Designing a Helical Minibinder for a Bacterial Relaxase

The target is a bacterial relaxase, possibly a single domain of it: MADSIIKLREQGINSITQLDDLIKKSADDRQDLLDKIKKFETEMKSLSQDMENINTINKYREIYKYHKKNPEDKQFAEEYYSELSVYKIAAKEILESYKKLPNTKEILSKLDKLQEKKNTLMQEYSLNKEQFYDLVQYRKNYENYYGKEVER

The starting binder has 94 residues: MTRRKFTRNLALLQFLAKVLRRARRRARRSGGSSSSSSELIAVREDAKRILRPLKRQLEQASEDDDDDDDDESEDEDAQILASIIAELVKELAS

Folding the sequences together gives this model.
């Protein structure tokens, strides 16, 4: 009990009100970190979709090229209808986001940088979570200390 | 069904499911704007046309397999594809 009160005073905490303010700030900071992490995850998901679309374009490019050169070959178009359709969808989505087929190395580099930023924020989140639990435990100890003194 | 055909069909179905989900999210965010609704309608029609031959291929593979000793791996593969197709068909019927 006394150790918790000493630790609070070392942090400049002299009342239950100051402690509650710190708990609220810690919770608010944690939410801000979660919002930032979610923003990076959303951007990383978008770039991952771009990579999937580019891979799809590359995978079916030769099928698409043959069809464009040989539109009279209806048997080929029917046999590869699904692949041709998927190629066109992937190409449309890429061109909506970019004016031309982007460099996959640049997308992968951006994904790596976003992952590093997300990892840094996750470390900050973990530290904030530990601080939050410590403050909540100190608050419980503070109440128990004064409650025990009164009941004596 | 061969492992190569399974891999191809799975890739096509997974890609299609993702495109449908994205189109639905865009339509919901836009509150049903004519541009987003037209995109969703077009994607749903493309999905139906893509699904039809994949569904036939899966049904034909089941009919051509008259061996009593089913490969457990091939049965699981066919069940996975059938489940994905069923979910997509149900989604497109709504």
């Amino acid at each position: 009990m006394a150790d918790s009160i000493i630790k609070l005073r070392e942090q400049g905490i002299n009342s239950i009100t100051q402690l509650d303010d710190l708990i609220k700030k810690s919770a608010d900071d944690r939410q801000d970190l979660l919002d930032k992490i979610k923003k990076f995850e959303t951007e990383m998901k978008s770039l991952s979709q771009d990579m999937e679309n580019i891979n799809t374009i590359n995978k079916y490019r030769e099928i698409y090229k043959y069809h464009k050169k040989n539109p009279e070959d209806k048997q080929f178009a029917e046999e590869y209808y699904s692949e041709l359709s998927v190629y066109k969808i992937a190409a449309k989505e890429i061109l909506e986001s970019y004016k031309k087929l982007p460099n996959t190395k640049e997308i992968l580099s951006k994904l790596d940088k976003l992952q590093e930023k997300k990892n840094t924020l996750m470390q900050e989140y973990s530290l904030n979570k530990e601080q939050f639990y410590d403050l909540v435990q100190y608050r419980k100890n503070y109440e128990n200390y004064y409650g025990k003194e009164v009941e004596r | 069904m061969t492992r190569r055909k399974f891999t191809r069909n799975l890739a096509l179905l997974q890609f299609l499911a993702k495109v449908l989900r994205r189109a639905r999210r865009r339509a919901r965010r836009s509150g049903g704007s004519s541009s987003s609704s037209s995109e969703l309608i077009a994607v749903r029609e493309d999905a139906k046309r893509i699904l039809r031959p994949l569904k036939r291929q899966l049904e034909q593979a089941s009919e051509d397999d008259d061996d009593d000793d089913d490969d457990e791996s091939e049965d699981e593969d066919a069940q996975i594809l059938a489940s994905i197709i069923a979910e997509l068909v149900k989604e497109l019927a709504s």

The site is a helical surface where the target's V86, I89 and A90 form a nonpolar patch, bordered by acidic E52, E83 and E93. The binder's first helix covers the patch with L12, F15 and V19 and pairs with the acids through R8, K18 and R22. Its second helix meets the target's Y81, S82 and S85.

All structures here are predicted, and every binding outcome is computed from them rather than measured. Each variant carries substitutions in the incumbent, the best binder so far.

1. The substitutions are R to Y at position 22 and Q to K at position 57. R22 lies against target Q49 and pairs with E93, while Q57 has no steady partner. The variant is predicted to underperform the incumbent by a wide margin. It has no reliable placement on the target, and neither substitution can be blamed alone.

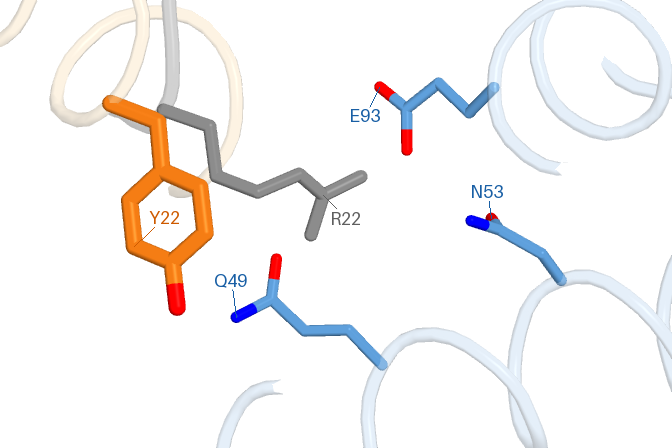
R to Y at position 22, overlaid on the incumbent's pose, with the old side chain gray, the new one orange and target Q49, N53 and E93 blue. These views use one predicted model apiece and draw its polar contacts as dashes; some don't hold up in repeat predictions, and the text doesn't count them.

2. R to Y at position 22 recurs with L to M at 12, R to H at 26 and I to H at 50. L12 contacts target Y60, S82, E83 and V86, R26 grazes target E93, and I50 rests on target S82 and S85. Computed against the incumbent, the outcome is strongly negative for binding. No clear binding mode emerges, perhaps because both contact helices are disturbed.

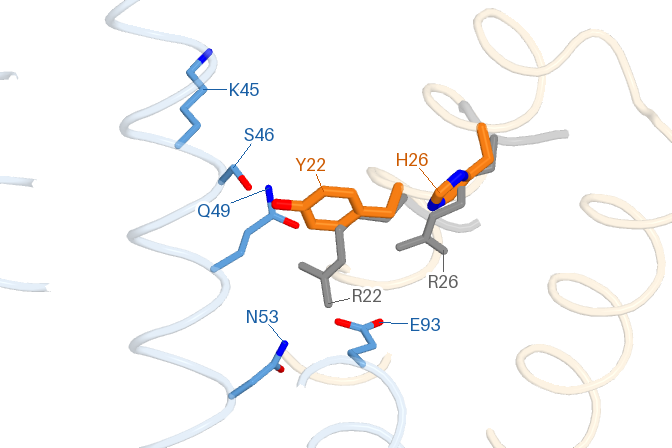
R to Y at position 22 and R to H at 26, overlaid near target K45, Q49 and E93.

3. This variant has R to T at position 8, K to L at 18 and R to L at 49. The old residues engage target E83, E52 and Y81, respectively. Carrying these substitutions, the modelled complex appears far less stable than the incumbent's. Its geometry is uncertain, but removing positive charges opposite an acidic border is a plausible cause.

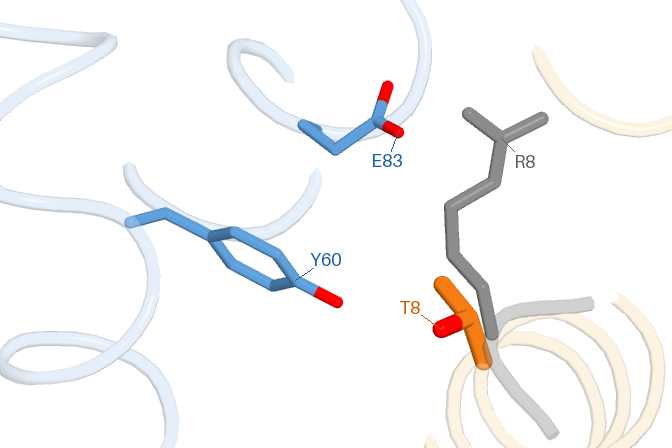
R to T at position 8, overlaid near target Y60 and E83.

4. K to N at position 18 accompanies R to L at both 22 and 26, along a basic stretch facing target E52, Q49 and E93. This variant's predicted binding is much weaker than the incumbent's. No dependable arrangement is found, possibly because the neutral replacements give up salt bridges with nothing to compensate.

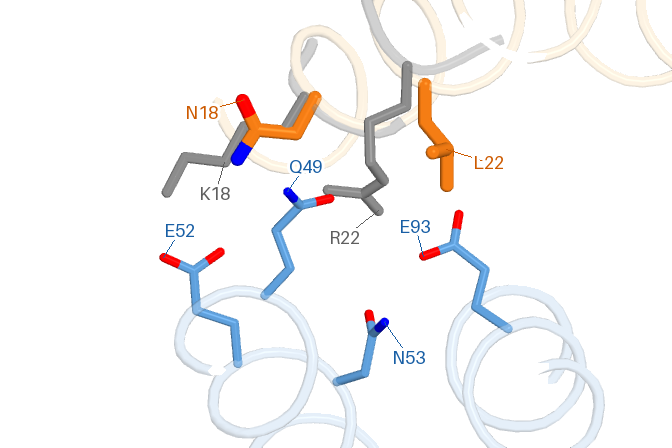
R to L at position 22 and K to N at 18, overlaid near target Q49, E52 and E93.

5. The substitutions are F to V at position 15, I to T at 50 and P to L at 53. F15 spans target T56, V86, I89 and A90, while binder I50 and P53 lie by target S82. Think of the set as a large predicted downgrade to binding. The new contacts are unresolved, though valine is probably too small to cover the patch as the ring does.

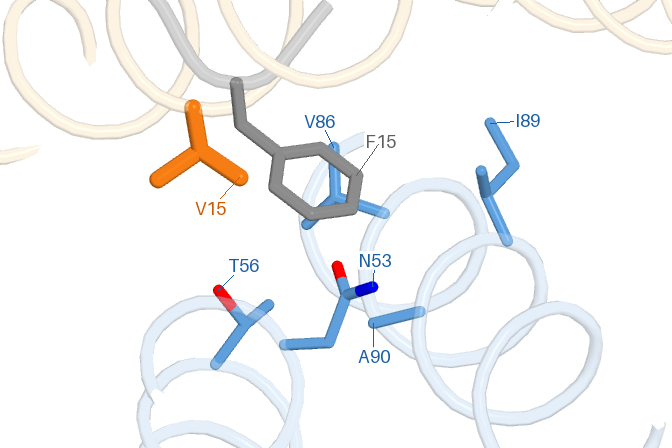
F to V at position 15, with target T56, V86, I89 and A90.

6. F to I at position 15 comes with R to L at 21 and R to S at 49. F15 covers the patch, R21 has no regular partner, and R49 hydrogen-bonds to target Y81. In the prediction, the binder falls far short of the incumbent. It finds no definite position, and branched isoleucine may be a poor substitute for a broad aromatic face.

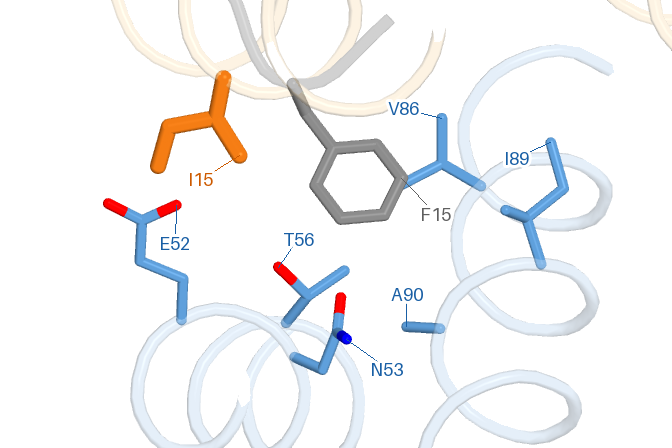
F to I at position 15, overlaid near target T56, V86, I89 and A90.

7. F to I at position 15 now joins V to K at 19, E to D at 76 and I to V at 84. Like F15, V19 touches target I89, whereas the third-helix residues lie outside the interface. The computed outcome is strongly negative relative to the incumbent. Placement is again uncertain, and suspicion falls on the repeated loss of F15, although no variant isolates it.

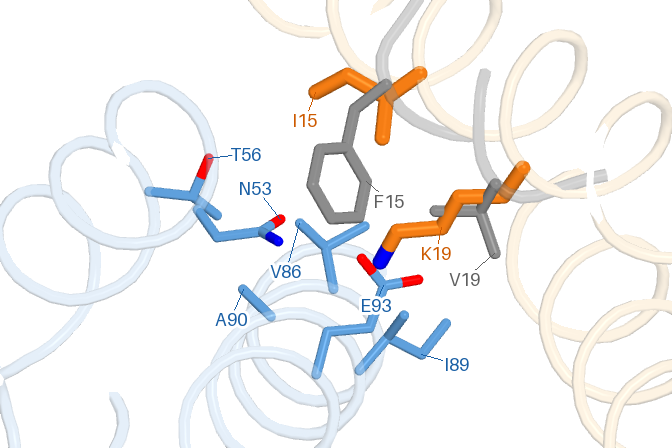
F to I at position 15 and V to K at 19, overlaid near target V86, I89 and E93.

8. R to K at position 22 and R to M at 26 replace the arginines near target E93. With this pair, the predicted complex appears much less stable than the incumbent's. No trustworthy contacts are available to explain why, but keeping a positive charge at 22 is evidently insufficient here.

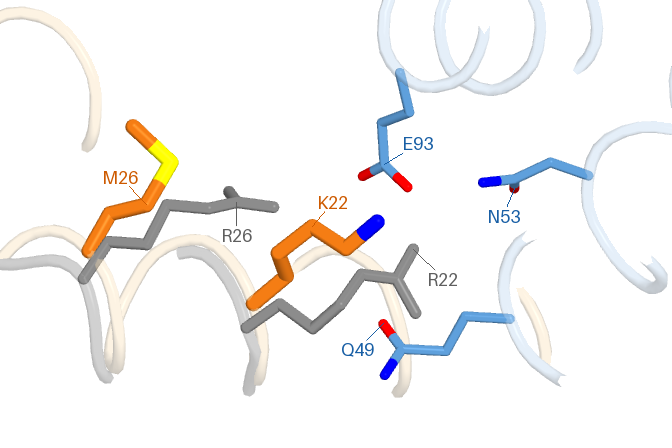
R to K at position 22 and R to M at 26, overlaid near target Q49, N53 and E93.

9. The substitutions are R to F at position 8 and L to E at 12. Both old residues touch target E83, and L12 also reaches the patch at target V86. Binding of this variant is predicted to be far weaker than the incumbent's. Its orientation is unreliable, plausibly because target E83 loses a salt bridge and gains a like-charged neighbor.

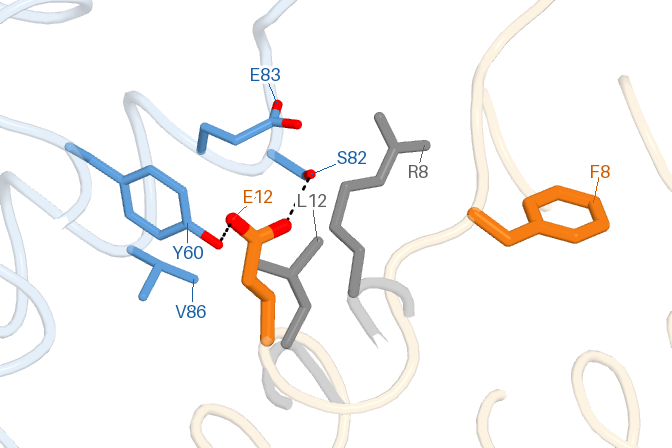
L to E at position 12 and R to F at 8, with target Y60, E83 and V86.

10. A to P at position 11 and P to N at 53 alter residues that only brush target K59 and S82, respectively. Consider the pair a predicted upgrade, which becomes the incumbent. Binder N53 lies against target Y81 and hydrogen-bonds to target S82. Binder R8 now also engages the side chain and backbone of target E79 and rests on Y80. This richer polar network likely helps, though either substitution could be responsible.

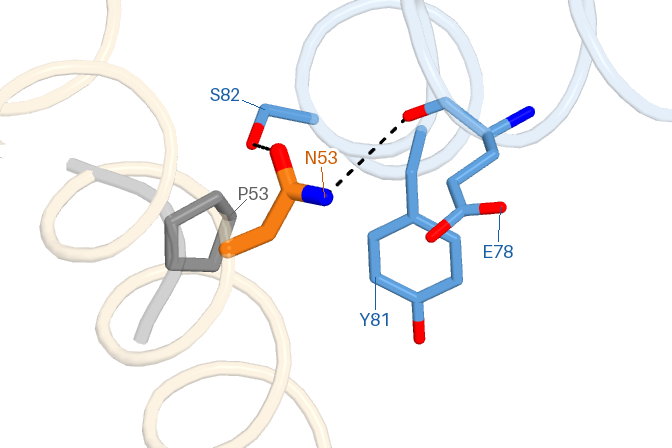
P to N at position 53, with target E78, Y81 and S82.

11. R to L at position 22 is paired with E to D at 39. R22 now bridges target E52 and E93, while E39 sits near the like charge of target E96. As modelled, the binder greatly underperforms the incumbent. No settled pose results; the variant probably sacrifices the salt bridges without removing the repulsion.

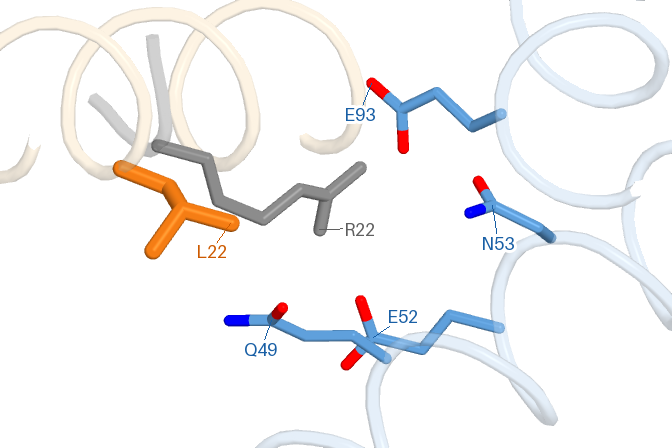
R to L at position 22, overlaid near target Q49, E52 and E93.

12. This variant has L to V at position 12, R to E at 25 and Q to K at 57. L12 contacts target Y60, S82, E83 and V86, R25 faces positively charged target K45, and Q57 bonds to the backbone of target E79. The computed outcome is positive for binding, and this becomes the incumbent. E25 forms a salt bridge with target K45, K57 bonds to the backbone of target E78 and E79, and V12 retains target Y60 and V86. Binder R26 also pairs with target E93, although binder N53 loses its bond to target S82. Turning repulsion into attraction is a likely, but not isolated, source of the gain.

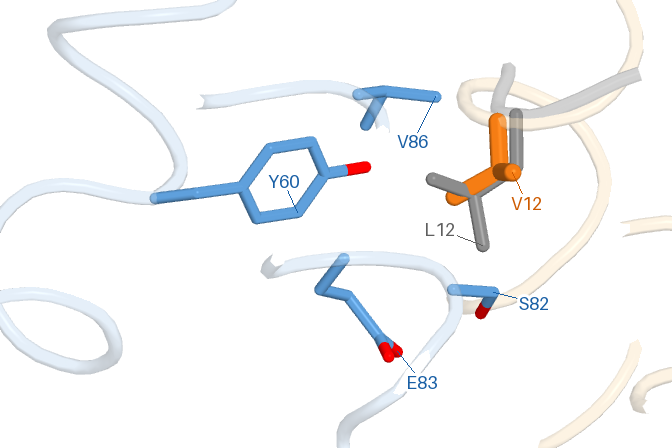
L to V at position 12, with target Y60, S82, E83 and V86.

13. The substitutions are R to N at position 8, V to K at 19, R to S at 22 and K to Y at 57. R8 pairs with target E79 and E83, V19 touches target I89, R22 pairs with target E52 and E93, and K57 holds the target backbone. Carrying them, the modelled complex appears far less stable than the incumbent's. N8 and Y57 only skim the surface, and S22 bonds to target Q49. K19 gains target N53 and E93, apparently too little to offset the lost polar anchors.

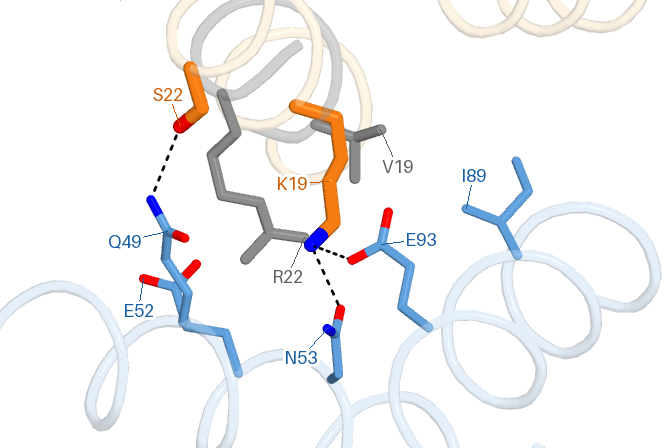
R to S at position 22 and V to K at 19, with target Q49, N53, I89 and E93.

14. V to L at position 43 comes with I to V at 50, K to R at 55 and D to H at 68, in a loop. Only I50 has steady partners, target S82 and S85. This variant's predicted binding is on par with that of the incumbent, which stays. L43 reaches target I89 and L16 meets target V86, while V50 loses target S85 and V12 loses target Y60. These packing changes may cancel.

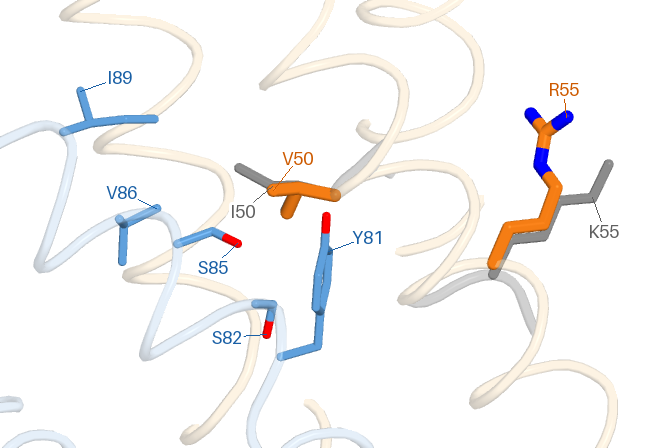
I to V at position 50 and K to R at 55, with target S82, S85 and I89.

15. P to W at position 11 and L to N at 54 replace residues resting on target K59 and S82, respectively. Think of this as a large downgrade in predicted binding. The binder cannot be placed with confidence. Tryptophan may crowd the interface, or asparagine may weaken the packing that leucine supplies.

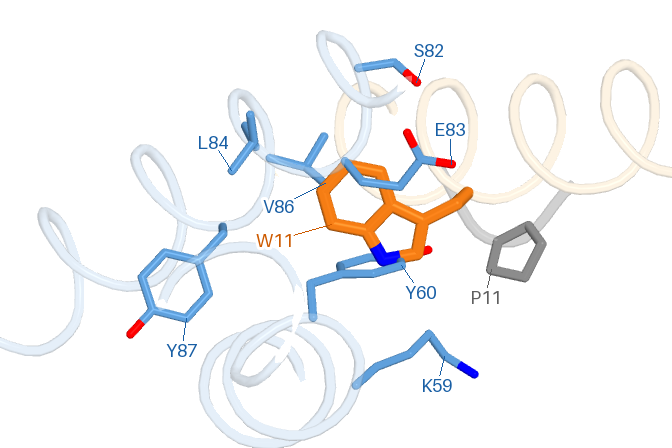
P to W at position 11, overlaid near target K59, Y60, E83 and V86.

16. L to A at position 16 and A to I at 78 affect the first and third helices, where neither residue steadily touches the target. The binder is predicted to underperform the incumbent. Neither new residue reaches the target, and contacts elsewhere even increase, so the interface does not explain the loss. Altered packing within the binder is one possibility.

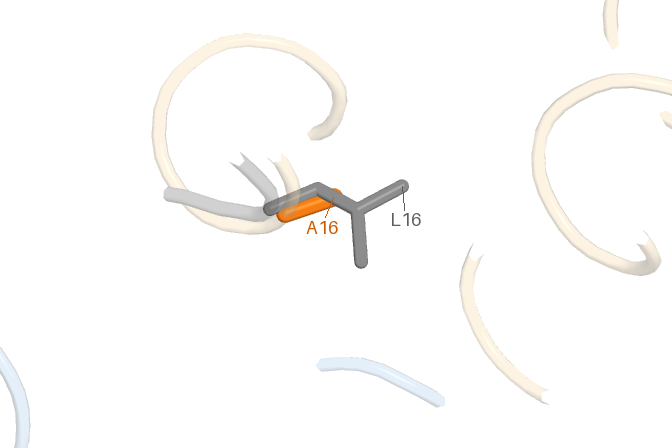
L to A at position 16, with no target residue near enough to draw.

17. The substitutions are R to Q at position 8, K to F at 18 and R to A at 22. The old residues engage target E79, E83, E52 and E93 around the border. Computed against the incumbent, the outcome is strongly negative. No convincing complex forms, which again suggests that shedding several basic side chains together is costly.

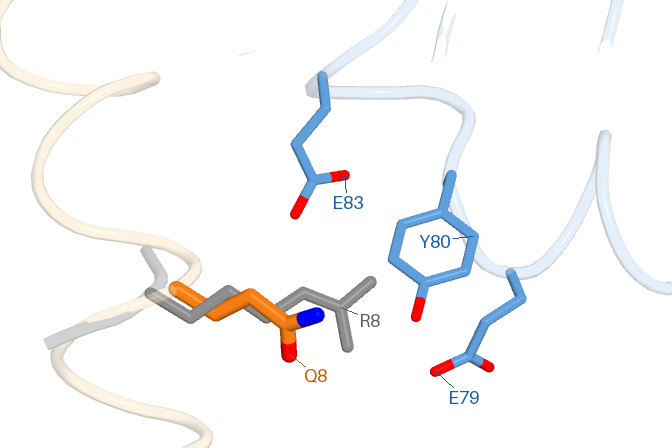
R to Q at position 8, overlaid near target E79, Y80 and E83.

18. R to Y at position 22 joins T to E at 7, A to E at 42 and S to Q at 73. Only R22 has steady partners, target Q49, E52, N53 and E93. Carrying this set, the predicted complex appears more stable, and the variant becomes the incumbent. Y22 hydrogen-bonds to target S46 and lies against Q49, E42 pairs with target K92, and E7 and Q73 make no lasting contact. Binder L16 and R29 gain packing on target V86 and T42, while binder V12, V19 and R49 lose it on target Y60, I89 and Y81. Since Y22 also appears in variants 1 and 2, its value probably depends on context, perhaps including the new salt bridges.

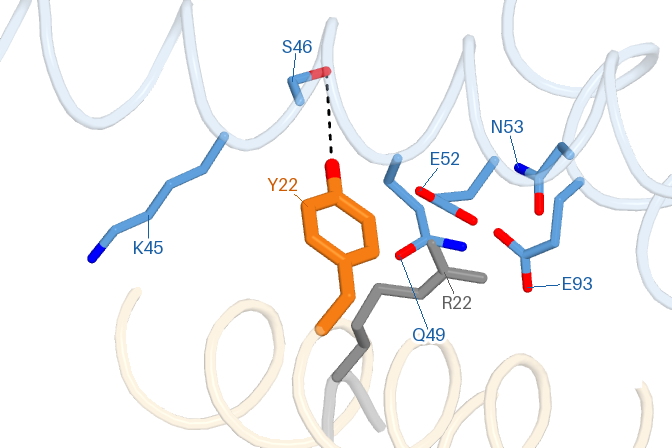
R to Y at position 22, with target S46, Q49, E52 and E93.

The best design is variant 18, which also carries the substitutions of variants 10 and 12 and is predicted to bind far better than the start: MTRRKFERNLPVLQFLAKVLRYARERARRSGGSSSSSSELIEVREDAKRILRNLKRKLEQASEDDDDDDDDEQEDEDAQILASIIAELVKELAS

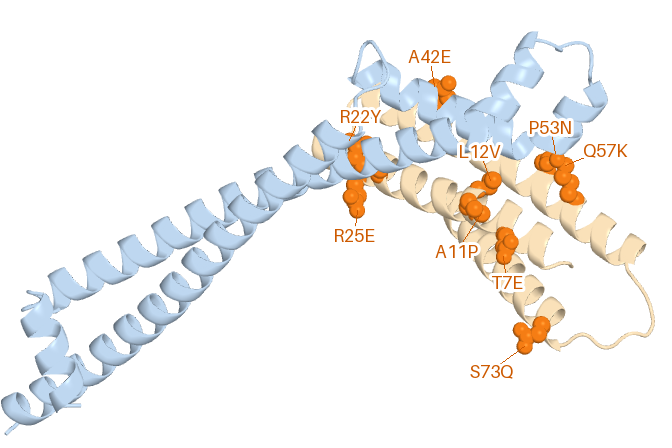
The final complex, with the target pale blue, the binder pale orange and side chains that differ from the start as orange spheres.

The predictions favor a nonpolar center built on binder F15, whose ring covers target T56, V86, I89 and A90, supported by aliphatic V12 and L16. Around it they favor charges matched locally. Basic R8, K18, R26 and R56 meet the target's acids, while acidic E25 and E42 meet target K45 and K92. Binder N53 and K57 supply hydrogen bonds around target E78 and E79, and I50 and L54 pack at target S82. Position 22 suits arginine or, in the final setting, tyrosine, both large and able to hydrogen-bond.

The predictions disfavor variants that shrink F15 or L16, replace R8, put an acid at 12 or great bulk at 11, or strip several basic contacts at once. Every variant combines substitutions, so each of these preferences remains an inference.